# Stepwise mutation of an antibody Fv against ribonuclease Y

The target was bacterial ribonuclease Y.

Target sequence: MKRLTNLENIANSFSGVERSYAISAGREIRIFVHPEKIDDLRAFQLAKEMARKIESELKYPGEIKVNVIRETRAVEYAK

Starting Fv, with heavy (H:) and light (L:) chains each numbered sequentially: VH: QVQLQESGAELVRPGASVKLSCKASGYTFTFYEMNWVKQRPGQGLEWIGNIDPYRGDTNYNQKFKDKATLTVDKSSNTAYIQLSSPTSEDSAVYYCTRRDSGALYWGQGTTLTVSA VL: DIQLTQSPALMSASPGEKVTMTCSASSSVYRFYWYQQKPRSSPKPWIYLASNLQSGVPARFSGSGSGTSYSLTISSMEAEDAATYYCQQWSSDLETFGGGTKLELK

The predicted pose of the binder on its target:
Amino acid sequence: MKRLTNLENIANSFSGVERSYAISAGREIRIFVHPEKIDDLRAFQLAKEMARKIESELKYPGEIKVNVIRETRAVEYAK
Amino acid sequence: QVQLQESGAELVRPGASVKLSCKASGYTFTFYEMNWVKQRPGQGLEWIGNIDPYRGDTNYNQKFKDKATLTVDKSSNTAYIQLSSPTSEDSAVYYCTRRDSGALYWGQGTTLTVSA
Amino acid sequence: DIQLTQSPALMSASPGEKVTMTCSASSSVYRFYWYQQKPRSSPKPWIYLASNLQSGVPARFSGSGSGTSYSLTISSMEAEDAATYYCQQWSSDLETFGGGTKLELK
């Protein structure tokens, strides 16, 4: 469980990150960014920099998937 | 090694605009928000606001919205806070801070004294 | 804006006493932290994400809570624990500190 918390701490420290979730026993970190602050190019740059920081600060077997997600939702109700 | 080097102590007269600086090193400046925190002598910590160095977007504590202006210079990795129309209530230590992996990195603080 | 209210503002404890201080939020918070500050020093990160000790923090410290109610506990007071403790919450848009709890050695 320290690994999951450490992954989320790393991701949450980056500007533009709204929320992050470590899943698959810490083999994936899913990062939701503010779509108004992070465009597609910046999302790619962010994923690369997060991966580098994870490599430098954590020790782990295999690999960790860094998944940066820009999401805009429109919600309405039918009555 | 992350370092936040703040400008030196300032003594200003009431009403004389002042600009404090925070030079960052040891990390990629545009990936992390820079925050400013005020602490008056013997008082608690007050968050002033932050700035996204990539876009220049700011968020302010409502209390400081008409007092403080946050800017950055990406070419020098430097964040600034400008205080308009300083009064004695603005005399405080001003910290720049940056979050990293669950911790805040704090500058050493800049003491601002506003006196007649 | 989210308000953080720390209680008590000032407290004393003798060596060996259990110390508990609280921080209440005006609405649910996502990211919650504790900092220790001693005179003439910048605040130090102490507890992150409500319950995780920063490296170097003695095991006698613990944090708990969720939603709007959080606490910091020292199982057995030591002289070096005398300090002011601040709670903090933050989101991508806003950060808030509590007013602080000053803990003195009795």

All structures and effects on binding described here came from computational prediction, not from experiment.

## Step 1. H:E33A

Predicted affinity increased with H:E33A in CDR-H1, and this variant replaced the starting Fv as the reference, the design on which the next step was built. H:Glu33 had hydrogen-bonded to and packed against Ser15 in a target loop, which alanine only grazed. The hydrogen bond may not have repaid the cost of stripping water from a charged carboxylate.

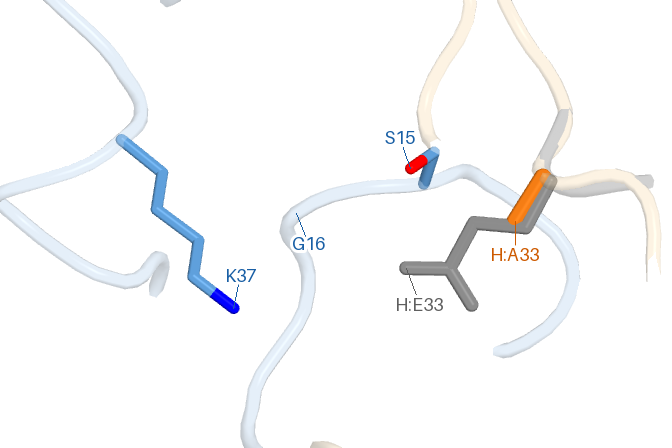
H:E33A beside target Ser15, Gly16 and Lys37, with the old side chain gray, the new one orange and target residues blue. Only one of the repeated predictions is pictured each time, with dashes for its possible hydrogen bonds; the description keeps to bonds found in a majority of the models.

## Step 2. H:D52I

The CDR-H2 mutation H:D52I was predicted to impair binding and was discarded. The hydrogen bond from H:Asp52 to target Ser15 gave way to simple packing. Although H:Phe31 gained a backbone hydrogen bond to the same serine, a branched hydrocarbon was probably a poor partner for this polar residue.

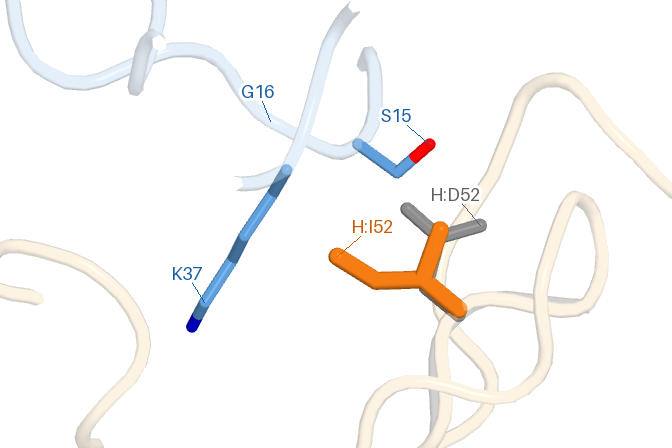
H:D52I with target Ser15, Gly16 and Lys37.

## Step 3. H:F31V + H:R99A + L:Y48L + L:D93R

These four mutations brought a large predicted loss, so the reference stood. The variant could not be placed reliably on the target, leaving its contacts unknown. In the reference, H:Phe31 lay against target Phe14, Arg42, Gln45, Leu46 and Glu49, while L:Asp93 formed a salt bridge with target Lys37. Removing the ring and reversing the charge were both plausible causes, but neither was isolated.

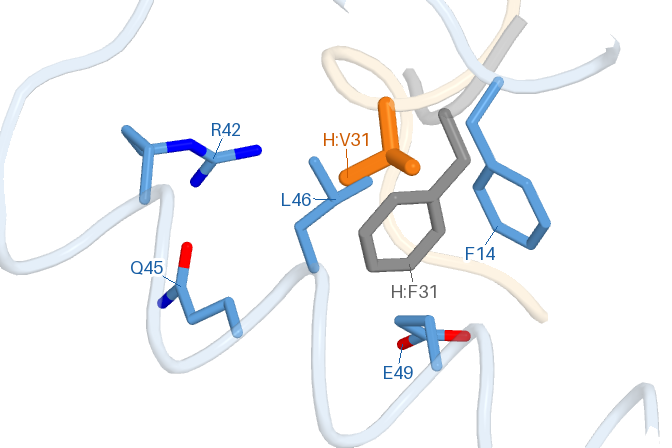
H:F31V with target Phe14, Arg42, Gln45, Leu46 and Glu49.

## Step 4. H:Y54N + H:R99L + L:Y30W + L:S92R

Predicted affinity decreased with this set, which was dropped. H:Asn54 preserved packing with target Arg42, and L:Trp30 met target Asn12. However, H:Leu99 and L:Arg92 only brushed target Ser13 and Glu18, respectively, where their predecessors had packed. H:Ser101 also lost its backbone hydrogen bond to target Asn9. These losses may together have outweighed the new packing.

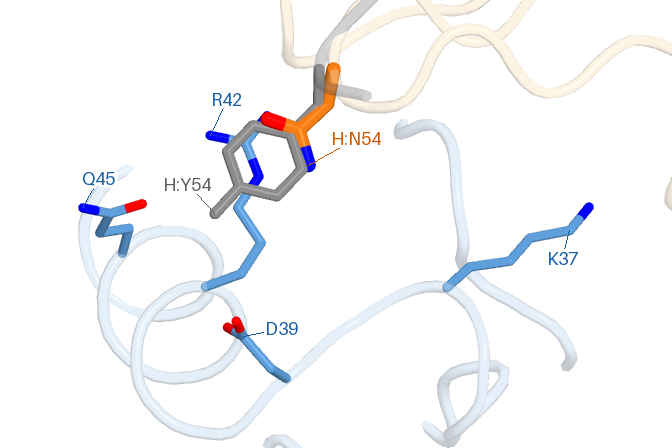
H:Y54N with target Lys37, Asp39, Arg42 and Gln45.

## Step 5. H:D52N

Exchanging acid for amide through H:D52N was predicted to diminish binding, and aspartate stayed. Asparagine still hydrogen-bonded to target Ser15, and H:Asp57 gained a salt bridge with target Lys37, so the contacts did not explain the result. Since isoleucine had also fared worse, the negative charge itself may have mattered.

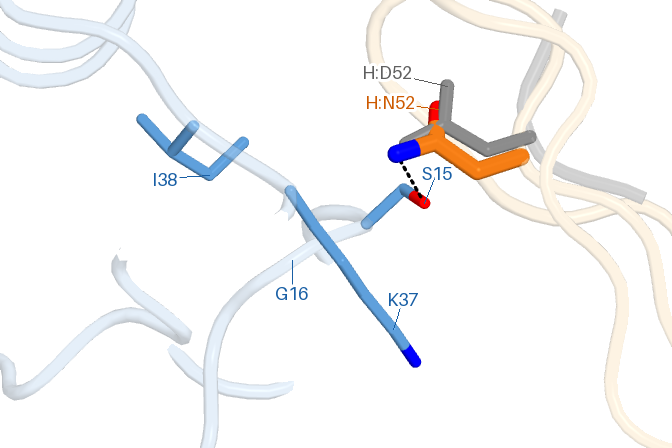
H:D52N with target Ser15, Gly16, Lys37 and Ile38.

## Step 6. H:F31Y

H:F31Y in CDR-H1 left predicted affinity essentially unchanged and was not adopted. Tyrosine reproduced the packing of phenylalanine and its main-chain hydrogen bond with target Ser15. The site apparently accommodated either ring while gaining nothing from the hydroxyl.

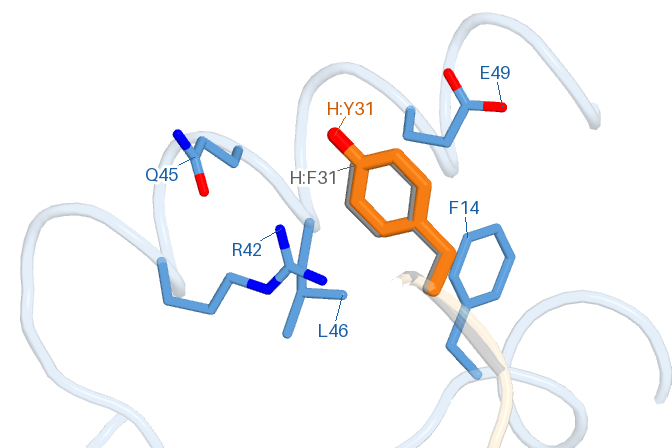
H:F31Y with target Phe14, Arg42, Gln45, Leu46 and Glu49.

## Step 7. H:R99S

A predicted loss followed H:R99S in CDR-H3, and arginine was retained. Serine scarcely reached target Ser13, against which arginine had rested. As with leucine in step 4, the backbone hydrogen bond between H:Ser101 and target Asn9 disappeared, along with packing between L:Leu49 and target Thr5. New hydrogen bonds to target Lys53 and Asp39 evidently did not compensate. The long arginine may have helped position its loop.

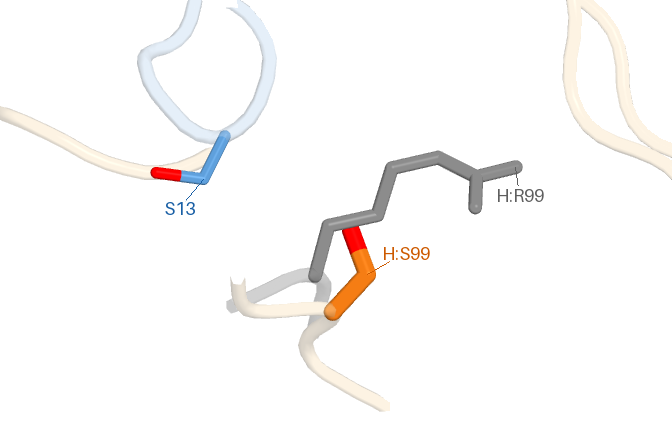
H:R99S with target Ser13.

## Step 8. H:F31I + H:N59R + H:D100T + L:N52H

This combination was predicted to impair binding severely and was rejected. No dependable model of the complex emerged. The mutations removed the H:Phe31 ring, the H:Asn59 amide that hydrogen-bonded to target Lys37, and the H:Asp100 salt bridge with target Lys53. As in step 3, an aliphatic residue at H:31 and a positive charge near target Lys37 were possible, unseparated causes.

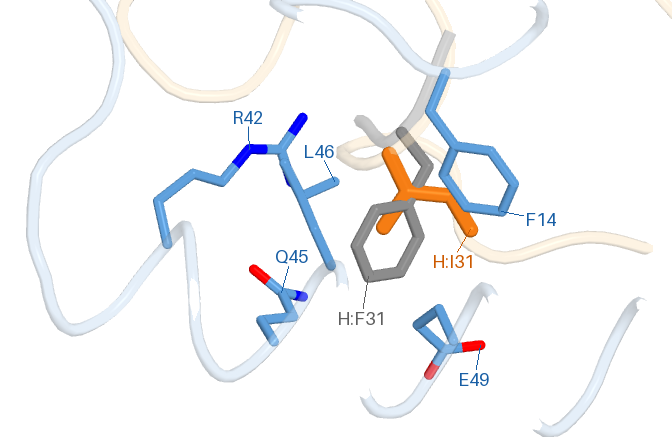
H:F31I with target Phe14, Arg42, Gln45, Leu46 and Glu49.

## Step 9. H:D100F

The CDR-H3 mutation H:D100F had no appreciable predicted effect, and the reference was kept. Aspartate had paired with target Lys53 but also sat near the like-charged target Glu57. Phenylalanine made only glancing contact, while H:Ser101 and H:Gly102 gained backbone hydrogen bonds to target Ser13 and H:Arg98 no longer lay close to target Lys53. These benefits may have balanced the lost salt bridge.

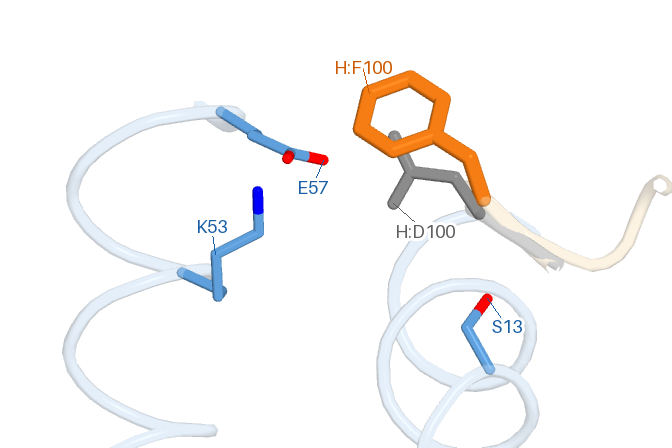
H:D100F with target Ser13, Lys53 and Glu57.

## Step 10. H:D100G + L:Q54I + L:D93E

Together these mutations were predicted to boost binding, and the variant became the reference. Glycine gave up the salt bridge to target Lys53, but both like-charge pairings described in step 9 vanished, and H:Ser101 now packed against Asn9 and Ile10 of a target helix. In CDR-L3, L:Glu93 kept the salt bridge with target Lys37 and traded a hydrogen bond to target His34 for packing. Neither residue at L:54 made steady contact. Glycine may have let CDR-H3 settle closer, although its contribution was not tested alone.

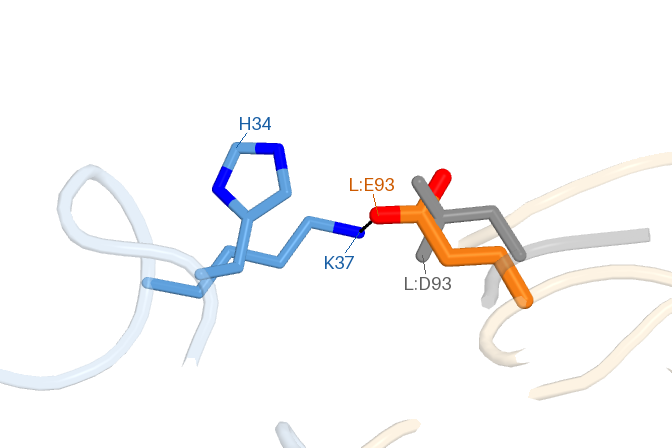
L:D93E with target His34 and Lys37.

## Step 11. H:S101Y + L:S92F + L:E93K

The three mutations produced a predicted loss and were not carried forward. Both aromatic residues widened their contacts, H:Tyr101 to target Ser13 and Glu57, and L:Phe92 to target Gly16 and His34. L:Lys93, however, forfeited the salt bridge with target Lys37, and H:Thr30 lost a hydrogen bond to target Arg42. The extra packing perhaps could not offset these polar losses.

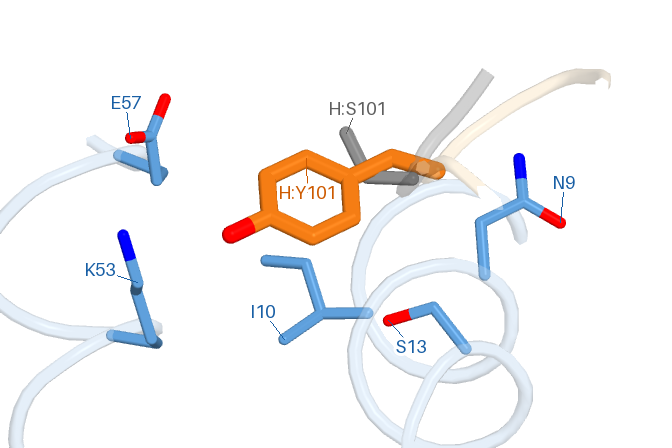
H:S101Y with target Asn9, Ile10, Ser13, Lys53 and Glu57.

## Step 12. H:Y32F + H:D52Y + H:Y54F + H:G100W

Predicted affinity decreased sharply with this set, and the reference remained. The variant's binding mode was too uncertain to assign contacts. Tyrosine replaced the aspartate that had bonded to target Ser15, and tryptophan replaced a glycine beside target Asn9 and Ser13. Crowding was conceivable at either site, though H:100 had tolerated phenylalanine in step 9.

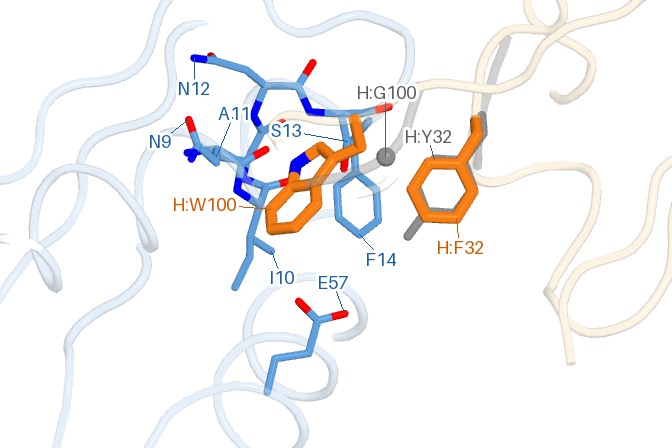
H:Y32F + H:G100W, laid onto the earlier design's pose, with target Asn9 through Phe14 and Glu57.

## Step 13. H:Y32F + L:L49I + L:E93T

Predicted binding was about the same with these mutations, and none was kept. H:Phe32 maintained packing with target Ser13 and Phe14 and added Lys53, while L:Ile49 in CDR-L2 preserved contact with target Thr5 and Asn9. L:Thr93 lost the salt bridge to target Lys37, possibly offset by new contacts from L:Tyr30 to target Asn12 and Arg19.

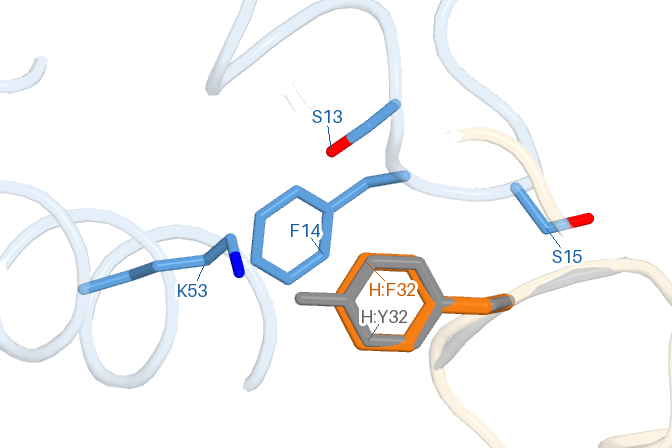
H:Y32F with target Ser13, Phe14, Ser15 and Lys53.

## Step 14. H:F31W + H:D52Y + H:D57Q + L:Y48H

This set was predicted to diminish binding greatly and was discarded. It yielded no trustworthy bound structure. Tryptophan may have been too large for the site occupied by H:Phe31, and H:D52Y, shared with step 12, again removed the acidic partner of target Ser15. No single mutation could be held responsible.

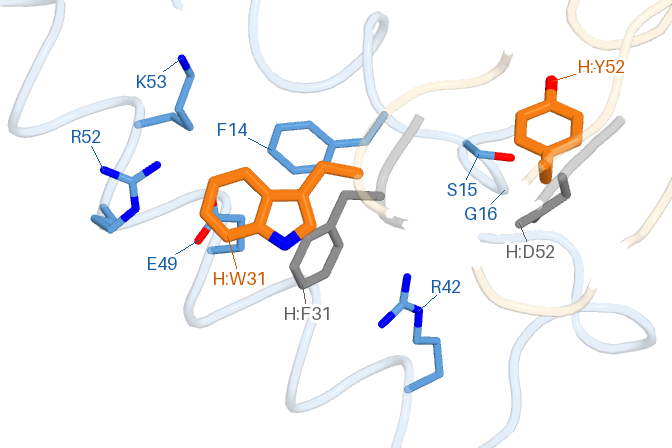
H:F31W + H:D52Y, laid onto the earlier design's pose, with target residues including Phe14, Ser15, Arg42 and Glu49.

## Step 15. H:R55N + H:D57S + L:Y48L + L:W90F

These mutations were predicted to improve binding, and all entered the reference. In CDR-H2, the salt bridge from H:Arg55 to target Asp39 was replaced by a hydrogen bond from H:Asn55 to the backbone of target Lys37. H:Ser57 and L:Phe90 remained marginal contacts, and framework L:Leu48 made no stable contact. L:Tyr30 gained a hydrogen bond to target Asn12, and L:Glu93 gained one to the backbone of target Gly16, while some contacts with target Arg42, Asn9 and Glu18 lapsed. The predicted gain may have reflected a collective reseating of the loops.

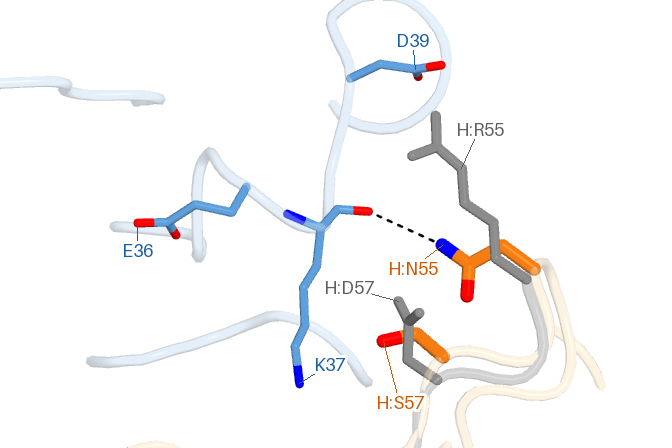
H:R55N + H:D57S with target Glu36, Lys37 and Asp39.

## Final design and target preferences

The best design was that of step 15, with a large predicted gain over the starting Fv. It carried H:E33A + H:R55N + H:D57S + H:D100G + L:Y48L + L:Q54I + L:W90F + L:D93E.

Final sequence: VH: QVQLQESGAELVRPGASVKLSCKASGYTFTFYAMNWVKQRPGQGLEWIGNIDPYNGSTNYNQKFKDKATLTVDKSSNTAYIQLSSPTSEDSAVYYCTRRGSGALYWGQGTTLTVSA VL: DIQLTQSPALMSASPGEKVTMTCSASSSVYRFYWYQQKPRSSPKPWILLASNLISGVPARFSGSGSGTSYSLTISSMEAEDAATYYCQQFSSELETFGGGTKLELK

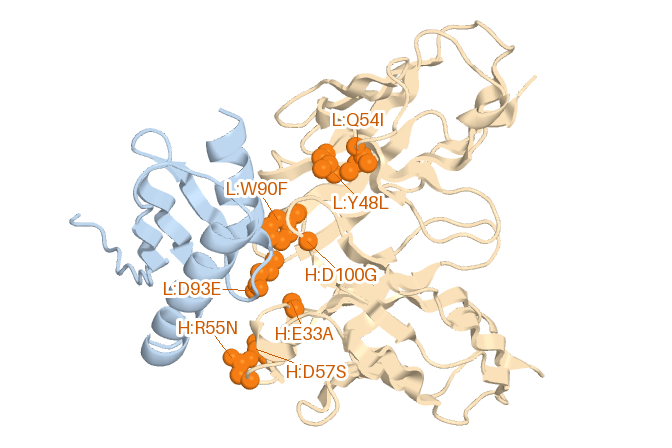
The final complex, with the target pale blue, the binder pale orange and side chains that differ from the start as orange spheres.

The predictions favored an interface built around phenylalanine or tyrosine at H:31, lying against target Phe14 and the helix spanning Arg42 to Glu49, with an aromatic neighbor at H:32. Beside target Ser15, they preferred alanine to glutamate at H:33, and aspartate to asparagine or isoleucine at H:52. In CDR-H3 they favored H:Arg99 against target Ser13 and, within a combination, H:Gly100, with H:Ser101 engaging target Asn9, Ile10 and Glu57.

Polar contacts completed the modelled interface: H:Asn55 and H:Asn59 with target Lys37, L:Tyr30 with target Asn12 and Ser20, L:Arg31 with target Glu8, and L:Glu93 with target Gly16. The predictions argued against replacing H:Asp52 or shortening H:Arg99. On the weaker evidence of combined mutations, they also disfavored valine, isoleucine or tryptophan at H:31, and positive charge at H:59 or L:93, near target Lys37.